Substitutions in a minibinder for biotin carboxyl carrier protein

The starting design is a 79-residue minibinder that rests two helices against the bacterial biotin carboxyl carrier protein of acetyl-CoA carboxylase.

Starting design: SPEERRNEQFRELVDFLIDAIENGEDPEIFAEEAPFLEGMLENMLEVVEKEEGEEPKELEEKIIKALALIREIIKEQEQ

Target: MSQQDIQAPFPGVFYRRPSPDKPPFVEEGQQVETDSVIGLLEVMKQFFELKTDEAGTITAFQVEEETVVEAGQSIAVLEVK

Modelled complex:
Amino acid sequence: MSQQDIQAPFPGVFYRRPSPDKPPFVEEGQQVETDSVIGLLEVMKQFFELKTDEAGTITAFQVEEETVVEAGQSIAVLEVK
Amino acid sequence: SPEERRNEQFRELVDFLIDAIENGEDPEIFAEEAPFLEGMLENMLEVVEKEEGEEPKELEEKIIKALALIREIIKEQEQ
Repeated sequence: MSQQDIQAPFPGVFYRRPSPDKPPFVEEGQQVETDSVIGLLEVMKQFFELKTDEAGTITAFQVEEETVVEAGQSIAVLEVK
Repeated sequence: SPEERRNEQFRELVDFLIDAIENGEDPEIFAEEAPFLEGMLENMLEVVEKEEGEEPKELEEKIIKALALIREIIKEQEQ
């Protein structure tokens, strides 16, 4: 098994869900596929999808909903089998 | 690859900025954020300019264009 960090590509505000009235894209412990959306980054009122590069399990989110993140900051941990 | 994924994300943001500045309904919104956006774009440029290949070079050109647009906004604020 290997562990990969999913990092913010640029600064912005992090969201785990597509809108306030919907469930998160993924939960900790959930299996995901390549290109699965795990969250959004907001920059200048525009939302950009954060996607996985490999299939695996999201074992942890390192940041909370509505938190300002910086480029290179670890958002989530993906365990690749 | 992680670099290709990151570059796709860079491209999405850069394309948004260019379109919003050139065709946006309220370009004045960028005046306040322009210094932040300049720094962000300069960081992206530093990362991408070291990469080889047609795709990174195309992205580099877009980043340079976005930087020029942002720097013009900054310059107009300093008049």

On binder helix 1, R5 pairs with target D35 and D53, while Q9 and F10 lie against target P9. Further along, E12, L13 and F16 gather around target F48. Helix 2 brings F30, E33 and L37 to target M44, and F36, M40 and its own M44 to the target loop carrying F10 and P11. Both chains have an F10 and an M44.

Every structure and every verdict on binding here comes from computation, not measurement. Each step makes a substitution in the template, meaning the best design so far.

1. Binder R5 forms salt bridges with target D35 and D53 and a hydrogen bond to the backbone of T52. What does R5->H do? Result: Predicted binding is about the same, and the template stays. Histidine hydrogen-bonds to the backbone of target K51 and lies against K51 and D53, which may make up for the lost charge pairs.

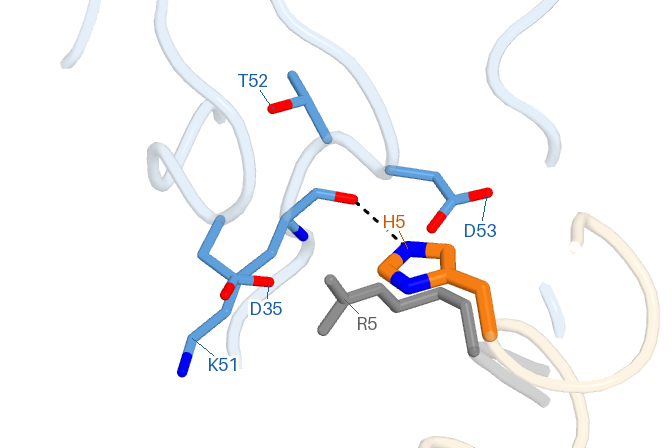
R5->H with the old side chain in gray, the new one in orange, and target D35, K51, T52 and D53 in blue. Each close-up shows one of several predicted models, with close polar atoms joined by dashes; the text counts only contacts that most of the models share.

2. Binder L13, on helix 1, nestles among target F10, V43 and F48. How does L13->Y fare? Result: It is predicted to diminish binding greatly. The variant cannot be placed reliably on the target, so its contacts are unknown. A larger side chain with a polar tip probably fits this hydrophobic patch poorly.

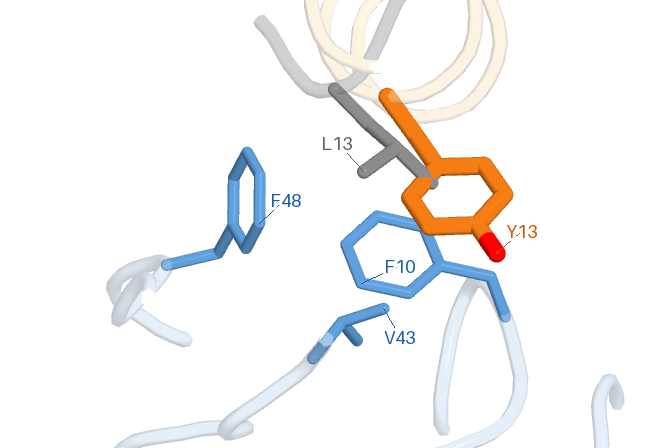
L13->Y beside target F10, V43 and F48.

3. On helix 2, binder I29 only grazes target M44. Does I29->T matter? Result: The prediction hardly moves, and isoleucine stays. Threonine makes the same glancing contact, which suggests that a smaller, more polar branched side chain changes little at this edge of the interface.

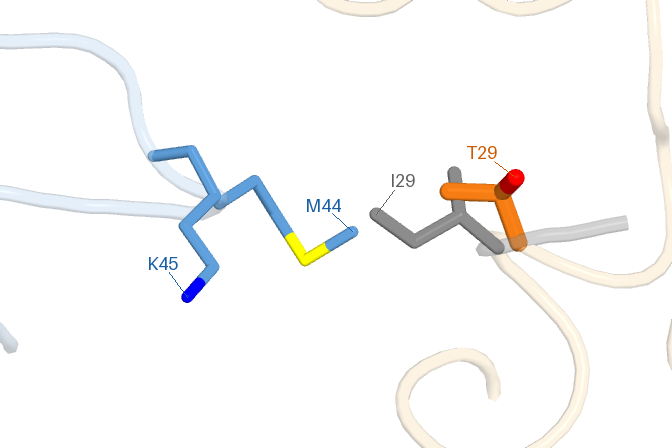
I29->T with target M44 and K45.

4. Binder P2, at the start of helix 1, is just within reach of target D53. What follows from P2->N? Result: Binding is predicted to stay level, so the substitution is not kept. The backbone at position 2 now hydrogen-bonds to target D53, but a bond at a helix end, in competition with water, may be worth little.

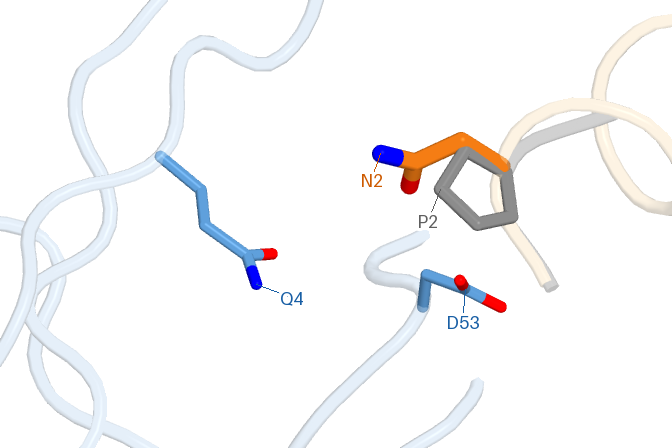
P2->N with target Q4 and D53.

5. What if the same proline, with its faint contact to target D53, gives way to a small nonpolar residue in P2->A? Result: Again no real change is predicted, and proline remains. The backbone bond to target D53 appears here too, so it probably comes from removing proline, which has no amide hydrogen to donate.

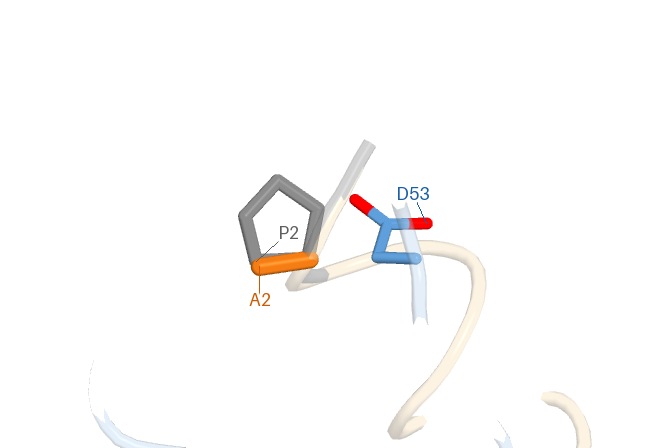
P2->A next to target D53.

6. Binder E12, on helix 1, leans on the ring of target F48. How does the hydrophobic replacement E12->L compare? Result: Leucine is predicted to diminish binding. It still lies against target F48, and binder Q9 gains a hydrogen bond to the backbone of target E49, so the contacts do not explain the loss. The missing negative charge may matter.

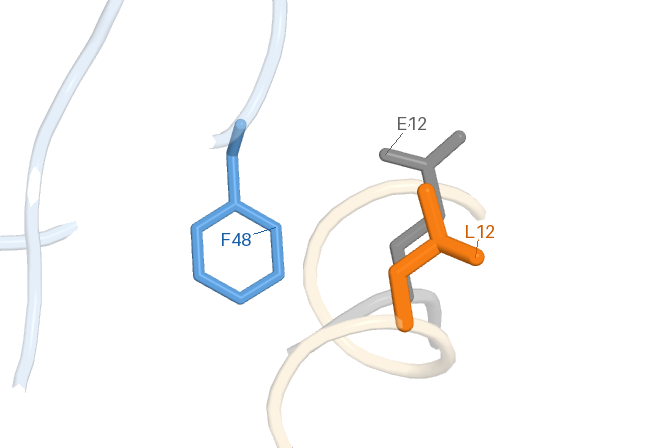
E12->L alongside target F48.

7. A turn further along, binder F16 rests against target Q46 and F48. What is the effect of F16->N? Result: The substitution is predicted to diminish binding sharply. Asparagine hydrogen-bonds to target Q46 but leaves F48, and binder F30 and E33 lose touch with target M44. Binder Q9, L17 and M40 gain contacts with target E49, M44 and V43 respectively, yet these apparently cannot replace a broad aromatic surface.

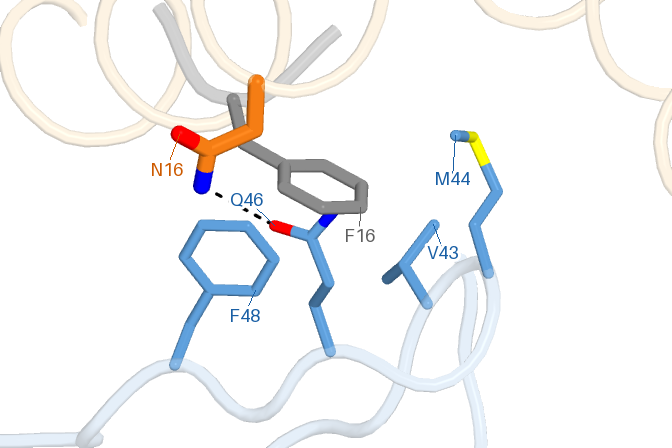
F16->N with target V43, M44, Q46 and F48.

8. What happens when E12->R reverses the charge of the binder glutamate lying on target F48? Result: Binding is predicted to diminish greatly. Arginine keeps that contact and binder Q9 bonds to the backbone of target E49, but binder F16 parts from target F48. Both the reversed charge and the disturbed neighbor may contribute.

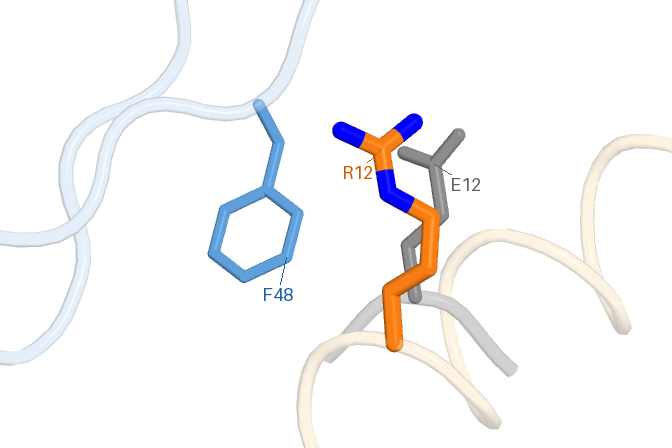
E12->R beside target F48.

9. How does L13->H suit the spot where the binder's leucine meets target F10, V43 and F48? Result: Histidine is predicted to diminish binding severely. As with tyrosine, no dependable bound arrangement emerges. Together the two variants suggest that rigid, partly polar rings are a poor match for this patch.

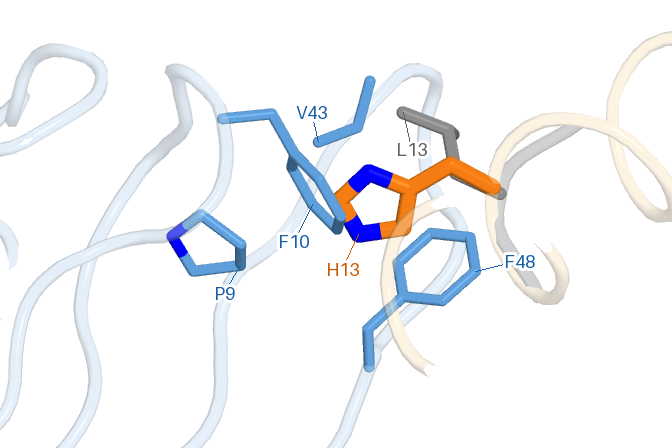
L13->H laid onto the template's pose, with target P9, F10, V43 and F48.

10. Binder R5 reaches target D35, D53 and the T52 backbone. What comes of shortening it with R5->S? Result: Predicted binding is essentially unchanged, and arginine stays. Serine simply touches target D53, with no salt bridge. Those charge pairs seem to add little overall, perhaps because water serves the charged groups nearly as well.

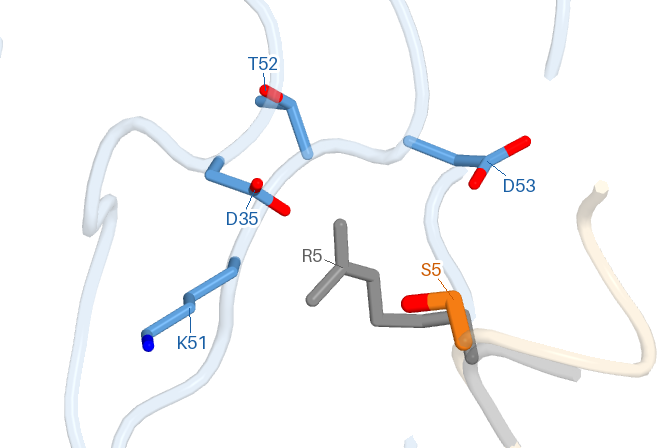
R5->S with target D35, K51, T52 and D53.

11. Binder F10, on helix 1, sits against target P9. Does adding a hydroxyl through F10->Y make a difference? Result: No appreciable difference is predicted, and the template stands. Tyrosine meets target P9 as phenylalanine does, and its hydroxyl appears to find no partner on the target.

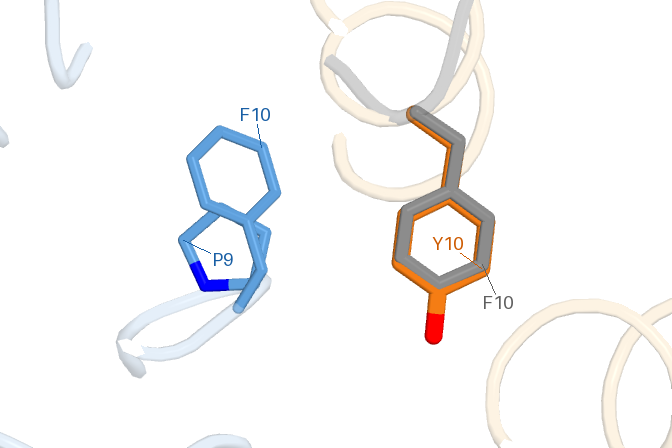
Binder F10->Y with target P9 and F10.

12. What if the same ring on target P9 is exchanged for a flexible amide, F10->Q? Result: This is predicted to boost binding, and the variant becomes the template. Glutamine stays against target P9 and also hydrogen-bonds to its backbone, which neither ring does and which may explain the gain. Nearby, binder Q9 bonds to the backbone of target K51, while binder R5 and R6 settle against target K51 and P9 respectively. In exchange, binder R5 loses its salt bridge to target D53, and binder M40 its contact with target F10.

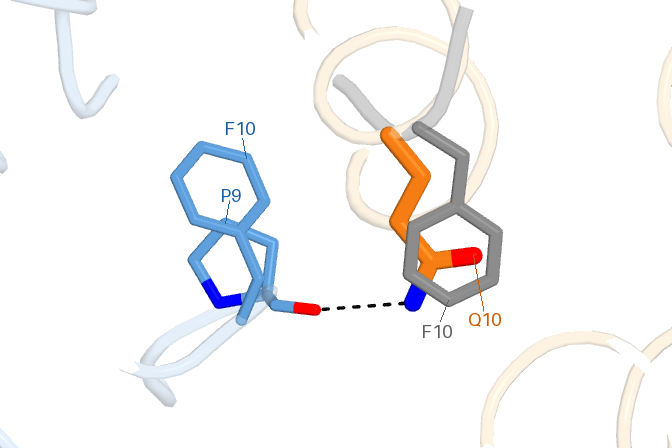
Binder F10->Q with target P9 and F10.

13. In the new template, binder F16 still covers target Q46 and F48. How does the smaller, nonpolar F16->L perform? Result: It is predicted to diminish binding by a wide margin. Leucine touches both residues, but binder R5 and Q9 let go of target K51, and binder M44 leaves target F10, although R5 regains its bridge to target D53. A large ring may be needed to seat the whole helix.

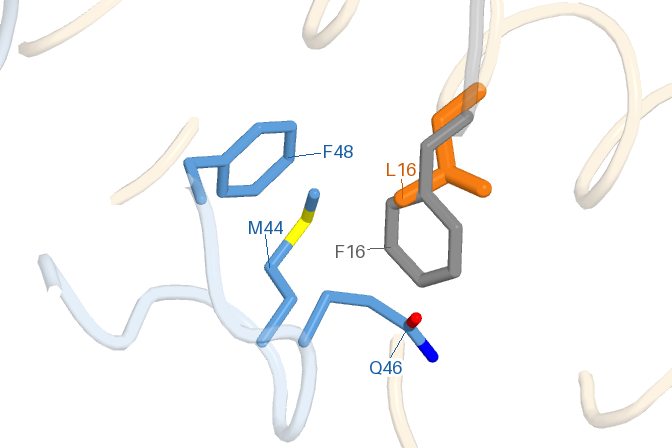
F16->L with target M44, Q46 and F48.

14. Binder Q9 touches target P9 and hydrogen-bonds to the backbone of target K51. What does Q9->F bring? Result: Phenylalanine is predicted to diminish binding greatly. The modelled complex is too uncertain to read contacts from. The new side chain cannot make glutamine's hydrogen bond, and its bulk may also crowd the target.

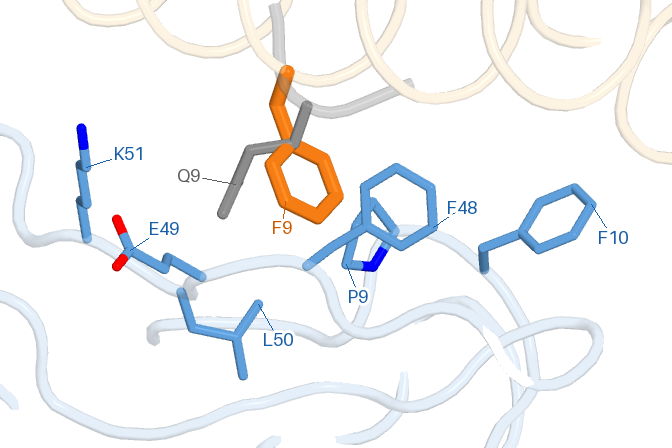
Q9->F with target P9, F10, F48, E49, L50 and K51.

15. With Q10 in place, binder E12 only brushes target F48. How does E12->R play out in this setting? Result: Once more, binding is predicted to diminish steeply. Arginine lands near the positive charge of target K51, and binder Q9 loses its bond to that residue's backbone. Repulsion is a likely cause, and it fits the order at this position: negative glutamate first, neutral leucine next, positive arginine last.

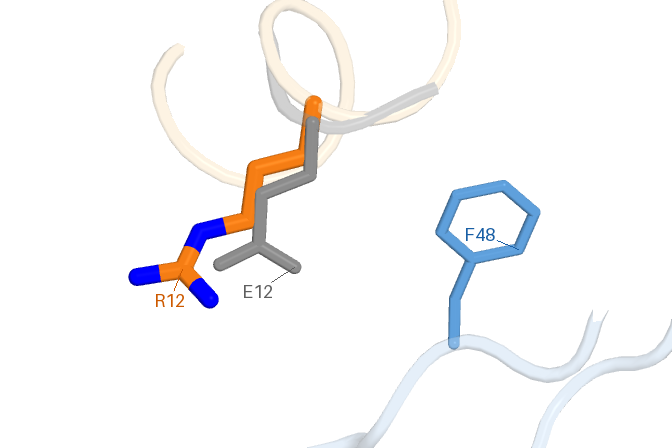
E12->R in close-up with target F48.

16. On helix 2, binder M40 lies against target P11. What does the larger side chain of M40->Y do? Result: The change is predicted to diminish binding heavily. Tyrosine hydrogen-bonds to the backbone of target P9 and touches target F10, P11 and A71, while binder R5 regains its bridge to target D53 and binder F16 reaches target M44. However, binder R5 and Q9 lose target K51, and binder R6 loses target P9. The ring may win its contacts by pushing helix 1 out of place.

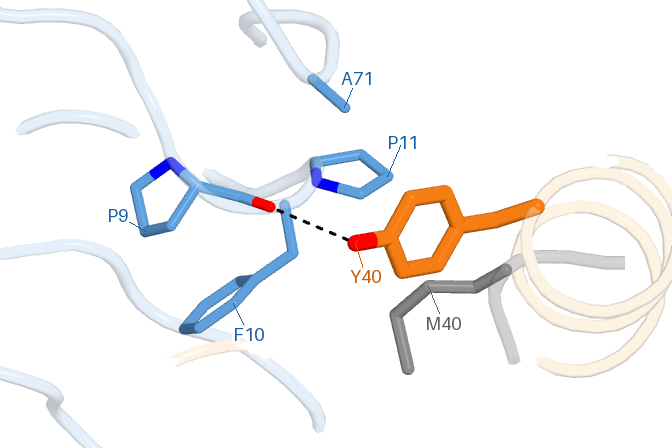
M40->Y with target P9, F10, P11 and A71.

17. Binder I29 still skims target M44. What happens when I29->G removes its side chain? Result: Glycine is predicted to boost binding, and it joins Q10 in the template. Position 29 itself remains marginal, but binder F16 now meets target M44, and D26, in a binder loop, forms a salt bridge with target K45. Since threonine makes no difference in step 3, losing the branched side chain altogether may give this region the room or flexibility to settle closer.

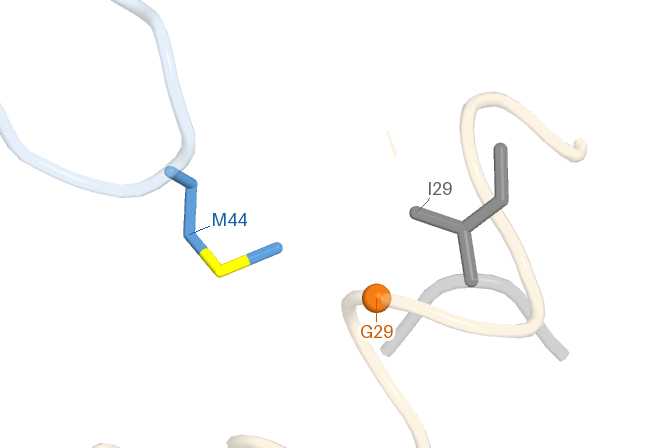
I29->G beside target M44.

18. Binder E33, on helix 2, flanks target M44. How does E33->V turn out? Result: Binding is predicted to diminish. Valine keeps the contact, but binder L37 no longer reaches target M44. A short, branched residue, less suited to a helix, may shift the packing around that methionine.

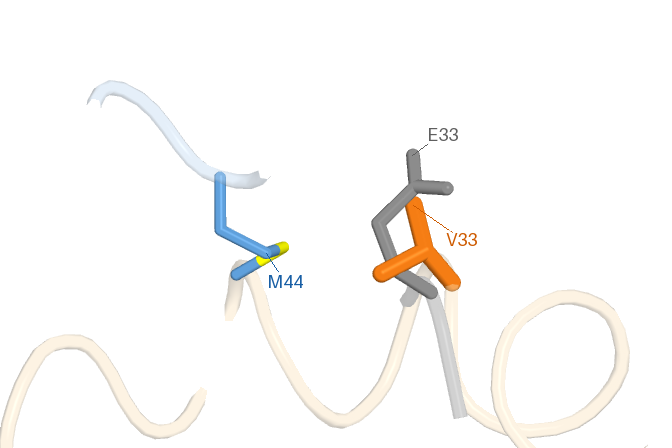
E33->V next to target M44.

19. Binder F16 now touches target M44, Q46 and F48. What comes of enlarging its ring with F16->W? Result: Predicted binding holds about steady, and phenylalanine is retained. Tryptophan lies on target Q46 and F48 and adds a hydrogen bond to Q46, while the contact with target M44 and the bridge from binder D26 to target K45 disappear. Set beside asparagine and leucine, this suggests that a large aromatic face is what counts.

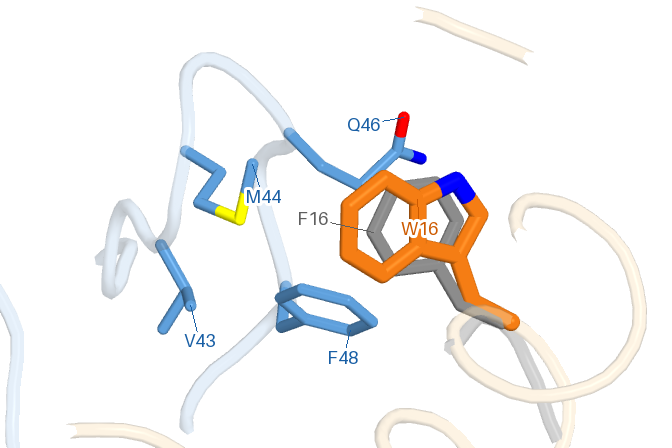
F16->W with target V43, M44, Q46 and F48.

The best design overall is the template from step 17, carrying F10->Q/I29->G. Together these substitutions are predicted to boost binding greatly over the start, and the interface is modelled with confidence.

Final design: SPEERRNEQQRELVDFLIDAIENGEDPEGFAEEAPFLEGMLENMLEVVEKEEGEEPKELEEKIIKALALIREIIKEQEQ

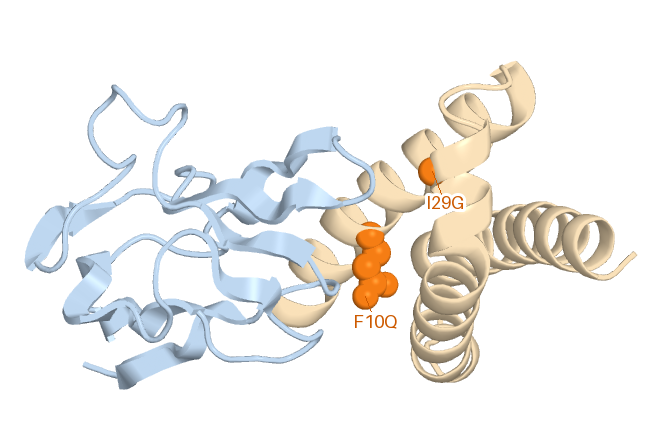
The whole final complex, with the target in pale blue, the binder in pale orange and the F10->Q/I29->G positions as orange spheres.

For this target, the predictions favor a hydrophobic center on binder helix 1: leucine at 13 against target F10, V43 and F48, and phenylalanine or tryptophan at 16 over target Q46 and F48. Beside it they favor glutamines at binder positions 9 and 10, bonding to the target backbone at K51 and P9, and glutamate at 12. On helix 2 they favor methionine at 40 against target P11, glycine at 29, and glutamate at 33, which joins binder F30 and L37 around target M44. Binder positions 2 and 5 tolerate the replacements tried.

The predictions argue against polar rings at 13, smaller nonaromatic residues at 16, bulky rings at 9 or 40, valine at 33, and leucine or especially arginine at 12. They also suggest judging each substitution across the whole interface, since new contacts at one position can come with losses at others.